# Reshaping a nanobody against ribonuclease VapC

The nanobody covered a mixed surface on ribonuclease VapC from a Candidatus Woesearchaeota archaeon: a few largely hydrophobic strands, bordered by helices and by loops carrying charged and polar side chains. All structures and binding effects described here were computed, and none has been tested experimentally.

Target sequence: MKQTDIKCLDSSVWLAYFLEESIEAKKIIEGDDIIVISTLSLFEIKKRILLMKKDPLPALQFAKQRSKILAPGQIITEKAAEISVENKLGAIDSLIYATAEFSKAELITGDNDFRGLQNVKIIA

Starting nanobody: QVQLQESGGGLVQAGGSLRLSCAASGIILSTNITAWYRQTPGKQRERIAIISNRGNKRYVDSVKGRFTISRDDAKNTMYLQMNSLIPEDTAVYYCNLLNFEGGGVDDFWGRGTQVTVSS

Structure prediction before any mutation:
């Protein structure tokens, strides 16, 4: 049963961790949970850090080292389209949510766009 | 066909040591997330040690400092070195592999090996 401790963390959680802005992100990332990360979240982390005019490599290396990296394949991508329509989520958010669902992971996010969806924990 | 097989369990007196082995066939351990779980009678199975697909090791507090998880990639075998055993370590120990290559997650388990620690 407790194999269900797989967490999928999106870019908002990772960025909050790197900026030392979230106790909950720190607890999860530094804890014992199995963490998965979408390649789309890696894209968002890198983009945000580049916009801050900083070197993204240390943050990306850490997130990749701590996580199992998942890219959406054909099945996840087609399911994400359904999720997007059903829940009025943008393309990237729906792909991340679908990745979490297929990994049997709880999605951890700071993004209120996921509010109301099953198996989501929104952190401040 | 994926198979995980544990060995090395048995009866040991408190303070003793055991090394558990998990041999894998049909799948490569080193590219997957692998872990040891244990189950005591009347309780749910708990994860006690894990190796990520990148080789990082993590332990629950109750075994930290006493147990060491490791992997021999050439033999496709995972180990659990168990030192300073106490009666509370008595359980069936299972090896586990999580594989994400099939578009979701596949969860593979061994049959388990009994460890009994006498006082």
């Amino acid at each position: 049963m407790k194999q269900t401790d797989i967490k999928c963390l999106d870019s908002s959680v990772w960025l909050a961790y790197f900026l030392e802005e979230s106790i909950e992100a720190k607890k999860i990332i530094e804890g014992d949970d199995i963490i998965v990360i979408s390649t789309l979240s890696l894209f968002e982390i890198k983009k945000r850090i580049l916009l801050m005019k900083k070197d993204p490599l240390p943050a990306l290396q850490f997130a990749k080292q701590r996580s199992k990296i998942l890219a959406p394949g054909q099945i996840i991508t087609e399911k994400a389209a359904e999720i997007s329509v059903e829940n009025k989520l943008g393309a990237i958010d729906s792909l991340i949510y679908a990745t979490a669902e297929f990994s049997k992971a709880e999605l951890i996010t700071g993004d209120n766009d996921f509010r109301g969806l099953q198996n989501v924990k929104i952190i401040a | 066909q994926v198979q995980l097989q544990e060995s090395g369990g048995g009866l040991v007196q408190a303070g003793g040591s055991l090394r558990l082995s998990c041999a894998a066939s049909g799948i490569i351990l080193s590219t997957n997330i692998t872990a040891w779980y244990r189950q005591t009678p009347g309780k749910q199975r708990e994860r006690i040690a894990i190796i990520s697909n990148r080789g990082n090791k993590r332990y629950v507090d109750s075994v930290k400092g006493r147990f060491t998880i490791s992997r021999d990639d050439a033999k496709n075998t995972m180990y659990l070195q168990m030192n300073s055993l106490i009666p509370e370590d008595t359980a069936v120990y299972y090896c586990n592999l999580l594989n994400f290559e099939g578009g979701g997650v596949d969860d593979f388990w061994g049959r388990g090996t009994q460890v009994t620690v006498s006082s």

Numbering runs sequentially along each chain rather than following an antibody scheme. Every swap was made in the nanobody, and each design was built on and compared with the running best, initially the starting sequence.

## 1. I33L

Ile33, in CDR1, packed against the target's Ile34 and Lys68. Our calculations indicated that I33L disfavored complex formation, and it was dropped. No reliable pose emerged. Leucine is as large as isoleucine but branches farther from the backbone, so shape probably mattered here.

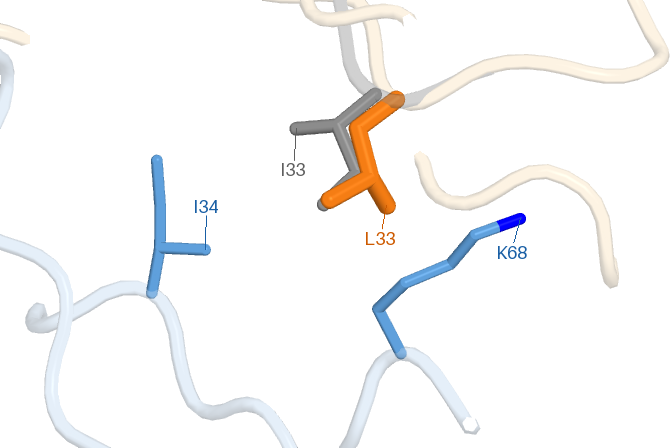
I33L beside the target's Ile34 and Lys68, with the old side chain in gray, the new one in orange and target residues in blue. In every panel, a dashed line is a polar contact in that particular model; the discussion ignores those that don't recur across predictions.

## 2. Y59D

Tyr59, in CDR2, only grazed the target's Asp32. Y59D made for a worse predicted binder and was set aside. The model could not place this variant with confidence. An acid near Asp32 may have been repelled, though so slight a contact explains little.

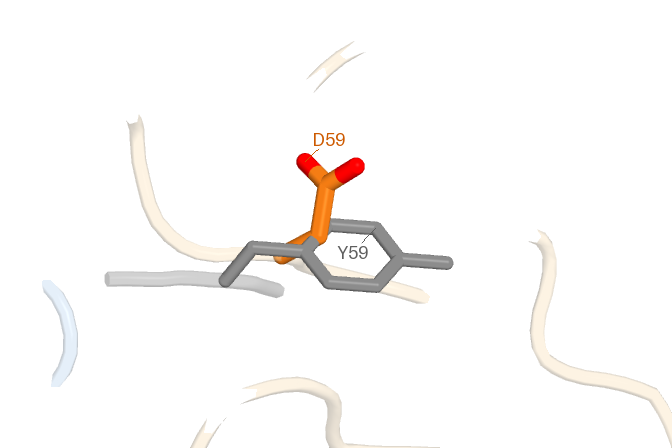
Y59D, with no target residue near enough to be drawn.

## 3. I33V

I33V shortened the CDR1 side chain that rested on the target's Ile34 and Lys68. The predicted result was poorer binding, so Ile33 stayed. Again the pose was uncertain. Valine keeps isoleucine's branching and leucine its size, yet neither served, suggesting that this spot needed both.

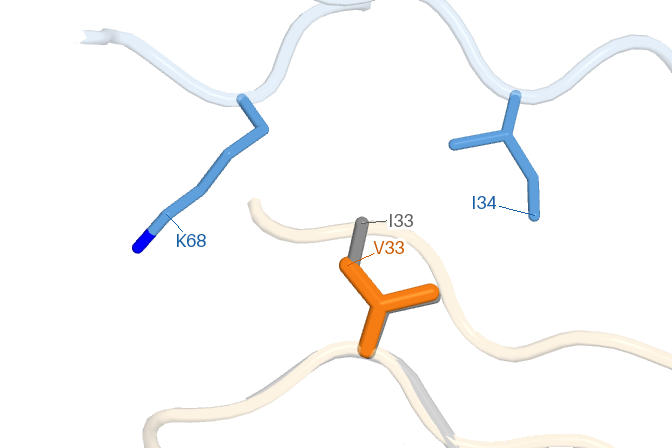
I33V laid onto the earlier design's pose, beside the target's Ile34 and Lys68.

## 4. D107E

Asp107, in CDR3, brushed the target's Gln3. Predicted affinity improved after D107E, and this became the running best. Glu107 kept the charge and added reach, but it too only brushed Gln3, so the contacts did not explain the gain.

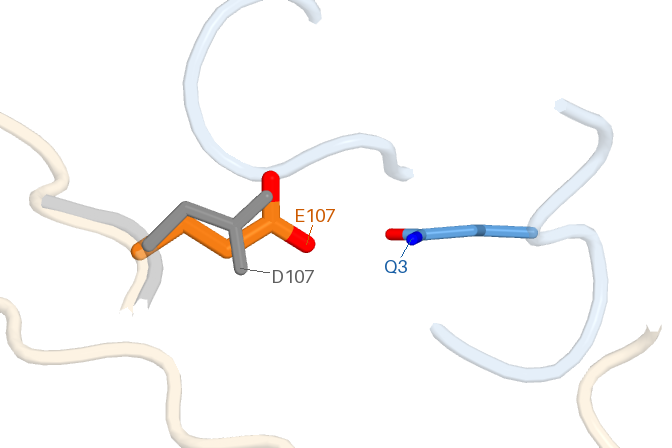
D107E near the target's Gln3, with the old binder laid onto the new pose.

## 5. G103E and G104E

In CDR3, Gly103 made a backbone hydrogen bond with the target's Gly73, while Gly104 lay lightly against Leu70 and Ile76. The calculations indicated that G103E and G104E together favored complex formation, and both were carried forward.

Glu103 hydrogen-bonded to the target backbone from Gly73 through Ile76 and packed on Gly73, Ile75 and Ile76. A helix begins there, and the exposed amide groups of a first turn are natural partners for a carboxylate. Glu104 formed a salt bridge with the target's Lys104. Elsewhere, the binder's Tyr37 bonded to Thr4, Leu98 packed on Ile6, and Val105 regained its starting backbone bond with Phe102. Either glutamate, or both, could have supplied the improvement.

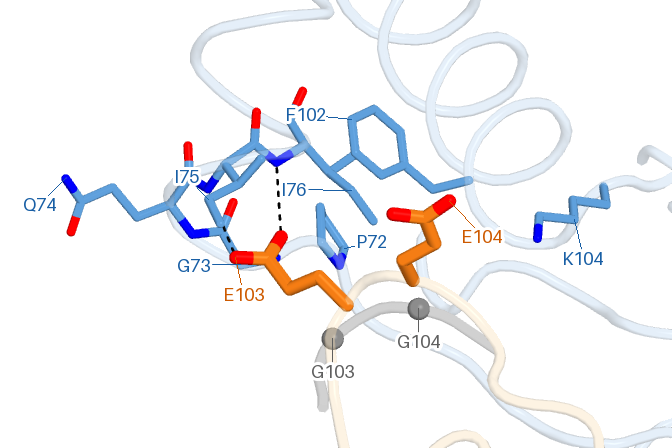
G103E and G104E beside the target's Pro72 to Ile76, Phe102 and Lys104, with the old binder laid onto the new pose.

## 6. R54P and R58D

In CDR2, Arg54 packed on the target's Gln65. Arg58 hydrogen-bonded to the backbone of Glu30 and Gly31 and packed against Arg66, despite their like charges. R54P with R58D made for a far worse binder in the prediction, and both were discarded.

No trustworthy pose was found. Proline may have strained the loop, and aspartate cannot donate arginine's hydrogen bonds, but the two effects could not be separated.

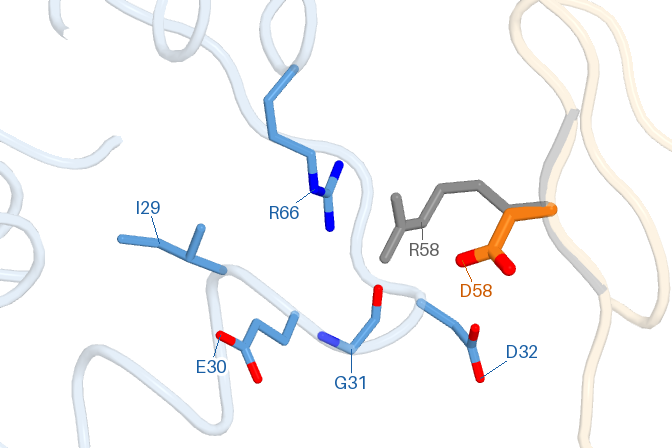
R58D laid onto the earlier design's pose, near the target's Ile29 to Asp32 and Arg66.

## 7. T31I

Thr31, in CDR1, had no steady contact with the target. The computed bottom line on T31I was much poorer binding, and threonine was retained. The variant had no convincing placement. The contacts offered no explanation, although losing the hydroxyl might have unsettled the loop.

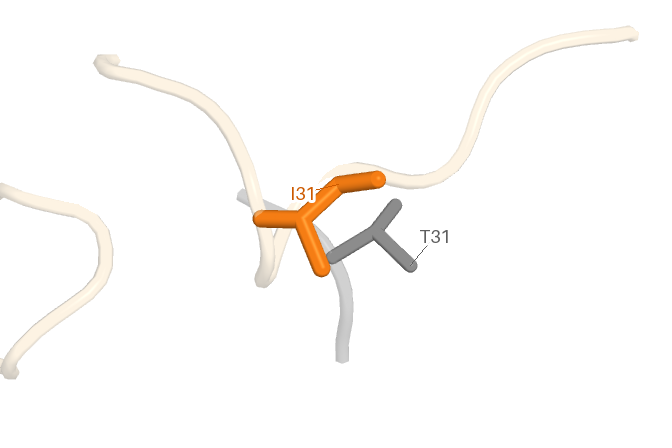
T31I, with no target residue within drawing range.

## 8. G55D

Gly55, in CDR2, also lacked a persistent target contact. Predicted affinity was essentially unchanged after G55D, so the running best stood. Asp55 found no steady partner either, though the binder's Arg58 now packed on Asp32. The position seemed to tolerate an acid without profiting from it.

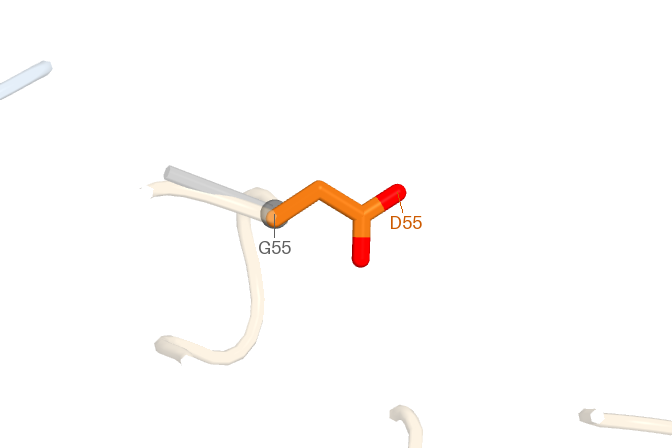
G55D, with no target residue close enough to show.

## 9. L98N

Leu98, in CDR3, packed on the target's Thr4 and Ile6. Our calculations indicated that L98N strongly disfavored complex formation, and it went no further. The modeled complex was unreliable. Asparagine is similar in size but polar, and burying its amide against Ile6 would probably cost hydration while sacrificing hydrophobic contact.

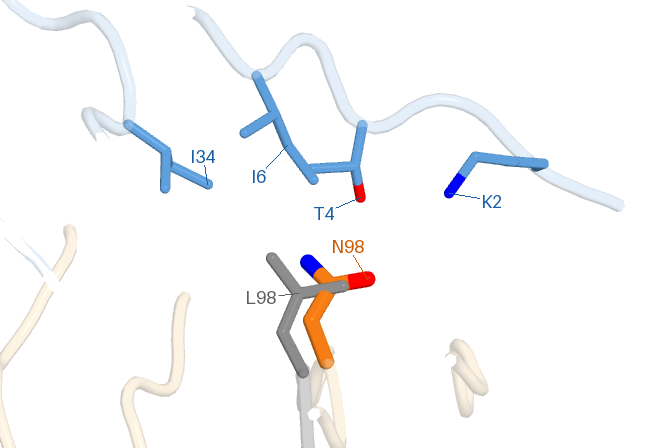
L98N laid onto the earlier design's pose, near the target's Lys2, Thr4, Ile6 and Ile34.

## 10. F100Q

Phe100, in CDR3, lay across the target's Val36, Lys68 and Leu70. Against this target, F100Q was predicted to make a much worse binder and was rejected. The model settled on no dependable pose. A flexible polar side chain was presumably a poor substitute for a broad ring covering these strands.

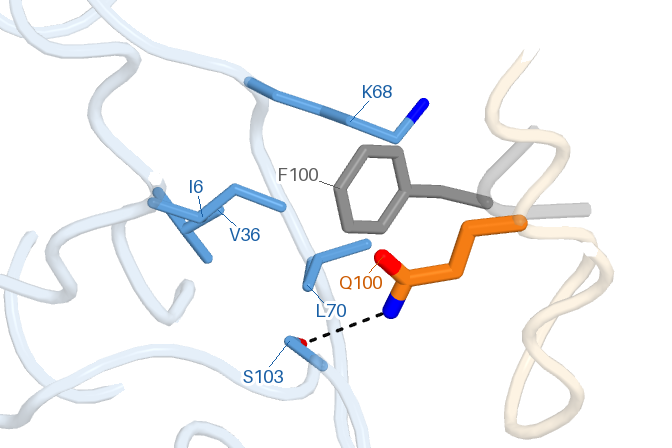
F100Q among the target's Ile6, Val36, Lys68, Leu70 and Ser103.

## 11. R58E

R58E, made alone, reversed the charge of the residue that bonded to the target's Glu30 and Gly31 backbone and sat close to Arg66. The prediction was far poorer binding, so Arg58 remained.

No pose could be assigned confidently. An acid might seem a good partner for Arg66, but the neighborhood also holds backbone carbonyls and the target's Glu30, Asp32 and Asp33. These probably mattered more, which would also fit the design containing R58D.

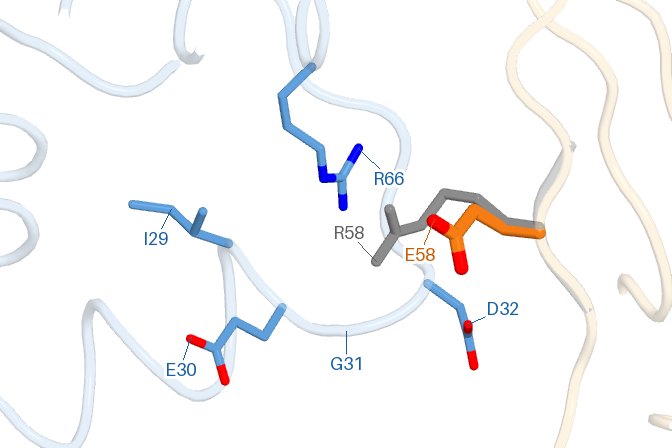
R58E laid onto the earlier design's pose, beside the target's Ile29 to Asp32 and Arg66.

## 12. V105F

Val105, in CDR3, shared a backbone hydrogen bond with the target's Phe102 and packed on Ser103 and Lys104. Computed affinity fell sharply after V105F, which was not kept. The variant's position on the target was unresolved. The ring may have been too bulky where the two backbones approached so closely.

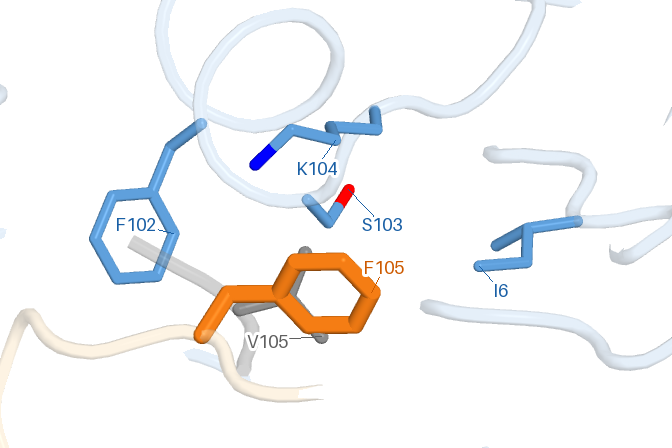
V105F near the target's Ile6, Phe102, Ser103 and Lys104.

## 13. R54N and E104D

The binder's Arg54 rested on Gln65, and its Glu104 paired with the target's Lys104. The calculations indicated that R54N with E104D disfavored complex formation, and neither was adopted.

Asp104 preserved the salt bridge, and Val105 gained a backbone hydrogen bond to Lys104. However, Asn54 only skimmed Lys64 and Gln65, and the binder's Asn56 lost its hydrogen bond to Gln65. A looser CDR2 was one possible cause, but neither swap was isolated.

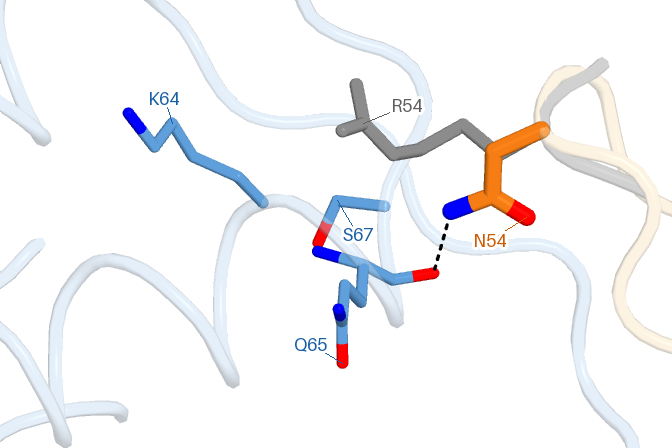
R54N near the target's Lys64, Gln65 and Ser67.

## 14. E103K

Glu103 capped the target helix through the backbone of Gly73 to Ile76. E103K made for a worse predicted binder, so the glutamate stayed.

Lys103 merely packed on Ile75. The binder's Phe100 picked up Phe102 and Ser103, but Arg54 and Asn56 lost contacts with Gln65, and Leu98 lost Thr4. Lysine cannot accept hydrogen bonds from backbone amides, and its charge was probably unwelcome at the positive end of a helix.

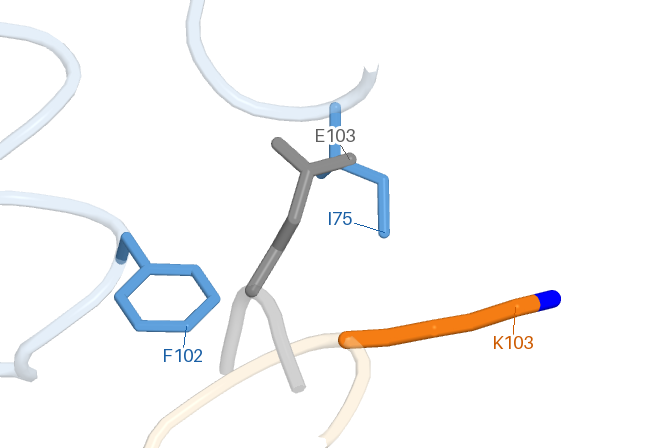
E103K near the target's Ile75 and Phe102, with the old binder laid onto the new pose.

## 15. R58K and E103G

R58K altered the residue bonded to the target's Glu30 and Gly31 backbone, while E103G removed the helix-capping side chain. The predicted bottom line was binding about unaffected, and the running best was retained.

The pose shifted. Lys58 packed on Asp5 and Asp32 and formed a salt bridge with Asp33, while Gly103 bonded backbone to backbone with Gly73. The binder's Thr31, Ile50 and Ser52 gained contacts with Lys68, Ile6 and Ile34, respectively, whereas Tyr37 lost Thr4 and Arg47 lost its contacts with the Asp32 backbone and Ile34. Gains may have offset losses, so the cap was apparently dispensable in this arrangement.

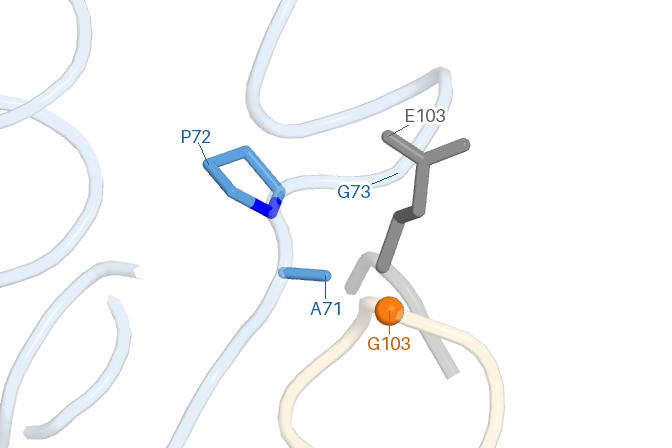
E103G beside the target's Ala71, Pro72 and Gly73, with the old binder laid onto the new pose.

## 16. I50V

Ile50, in CDR2, packed on the target's Ile34. Affinity was predicted to improve after I50V, making this the new running best.

Val50 still touched Ile34. The binder's Arg58 gained packing on Asp32 and Phe100 on Ser103, while Tyr37, Leu98 and Glu107 lost contacts with Thr4. Trimming a methyl group may have let the surfaces settle together more comfortably.

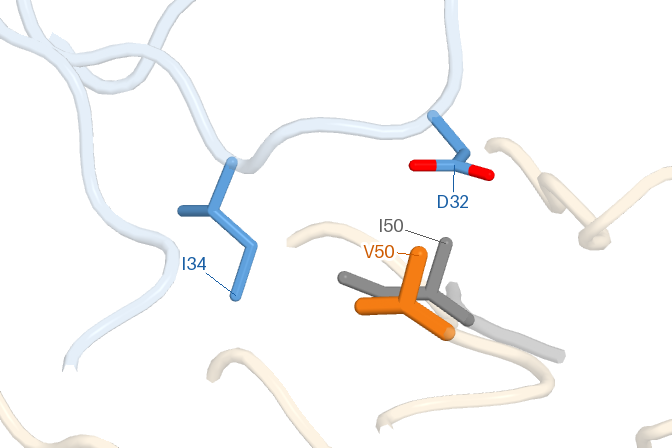
I50V beside the target's Asp32 and Ile34.

## 17. N53Q and R54N

In CDR2, Asn53 grazed the target's Lys68, while Arg54 now bonded to the Lys64 backbone and packed on Gln65. Our calculations indicated that N53Q with R54N was roughly neutral toward complex formation, so the pair was not taken up.

Gln53 reached the backbone of Ser67 and packed on Lys68, and Asn54 bonded to the backbone of Gln65. One set of polar contacts seemed to have replaced another of similar worth.

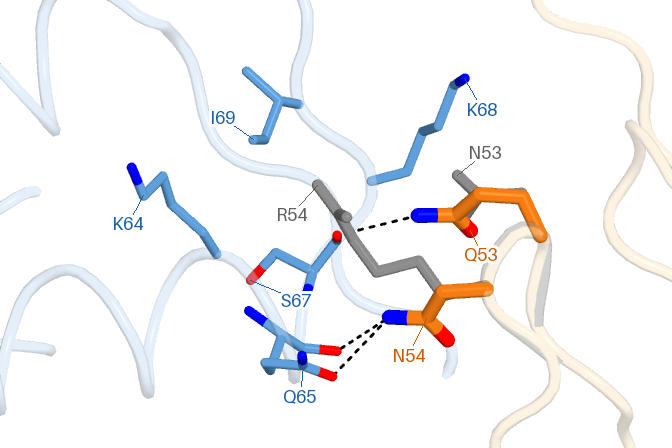
N53Q and R54N beside the target's Lys64, Gln65 and Ser67 to Ile69.

## 18. N56K and E104D

Asn56, in CDR2, bonded to the target's Gln65 backbone, and Glu104 in this running best packed on Phe102. N56K with E104D made for a far worse modeled binder, and both were dropped.

The nanobody adopted a different pose. Lys56 formed a salt bridge with Asp32, and Asp104 took up the helix-capping position at Gly73 to Ile76. These attractive local contacts may have come at the expense of the overall fit, though neither swap could be blamed alone.

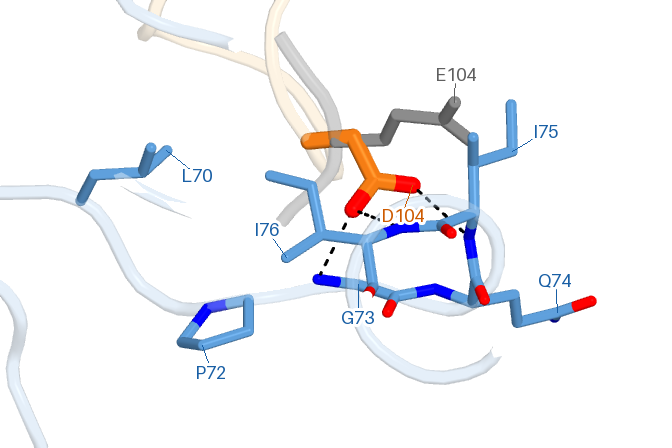
E104D near the target's Leu70 and Pro72 to Ile76, with the old binder laid onto the new pose.

## The best design

Design 16 was the best overall, carrying I50V, G103E, G104E and D107E. Its predicted binding was far better than that of the starting nanobody, and its interface was modeled with confidence.

Final sequence: QVQLQESGGGLVQAGGSLRLSCAASGIILSTNITAWYRQTPGKQRERIAVISNRGNKRYVDSVKGRFTISRDDAKNTMYLQMNSLIPEDTAVYYCNLLNFEGEEVDEFWGRGTQVTVSS

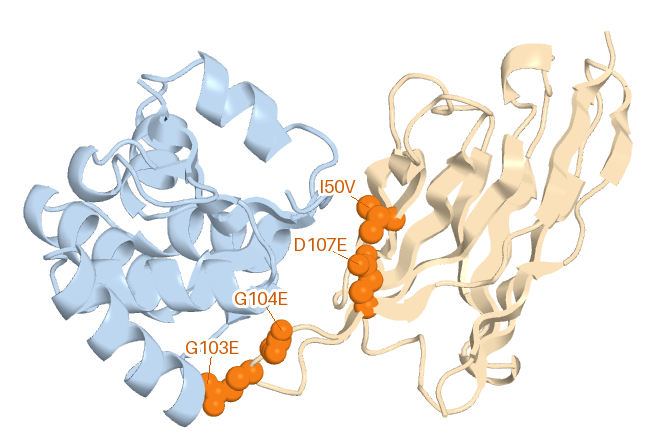
The final complex, with the target in pale blue, the binder in pale orange and side chains that differ from the start as orange spheres.

## What this target wants

The predictions favored a closely fitted hydrophobic center: the binder's Ile33 and Val50 on the target's Ile34, Leu98 on Ile6, and Phe100 across Val36, Lys68 and Leu70. They also favored a compact Val105 where the binder's backbone met Phe102.

Around that center, they favored positive charge facing the acidic loop. Arg58 bonded to the Gly31 backbone, and framework Arg47, never swapped, formed salt bridges with the target's Asp5, Asp32 and Asp33. In CDR2, Arg54 and Asn56 bonded to the Lys64 and Gln65 backbone, although other polar arrangements seemed workable. In CDR3, the models preferred the Glu103 and Glu104 pair, with Glu103 capping the target helix at Gln74 and Glu104 ending up against Phe102. Glu107 was also favored, for no clear reason.

The predictions argued against polar replacements at binder positions 98 and 100, a bulky ring at 105, leucine or valine at 33, acids at 58 or 59, lysine at 103 and isoleucine at 31. Both designs containing Asp104 also fared worse, though each carried another swap.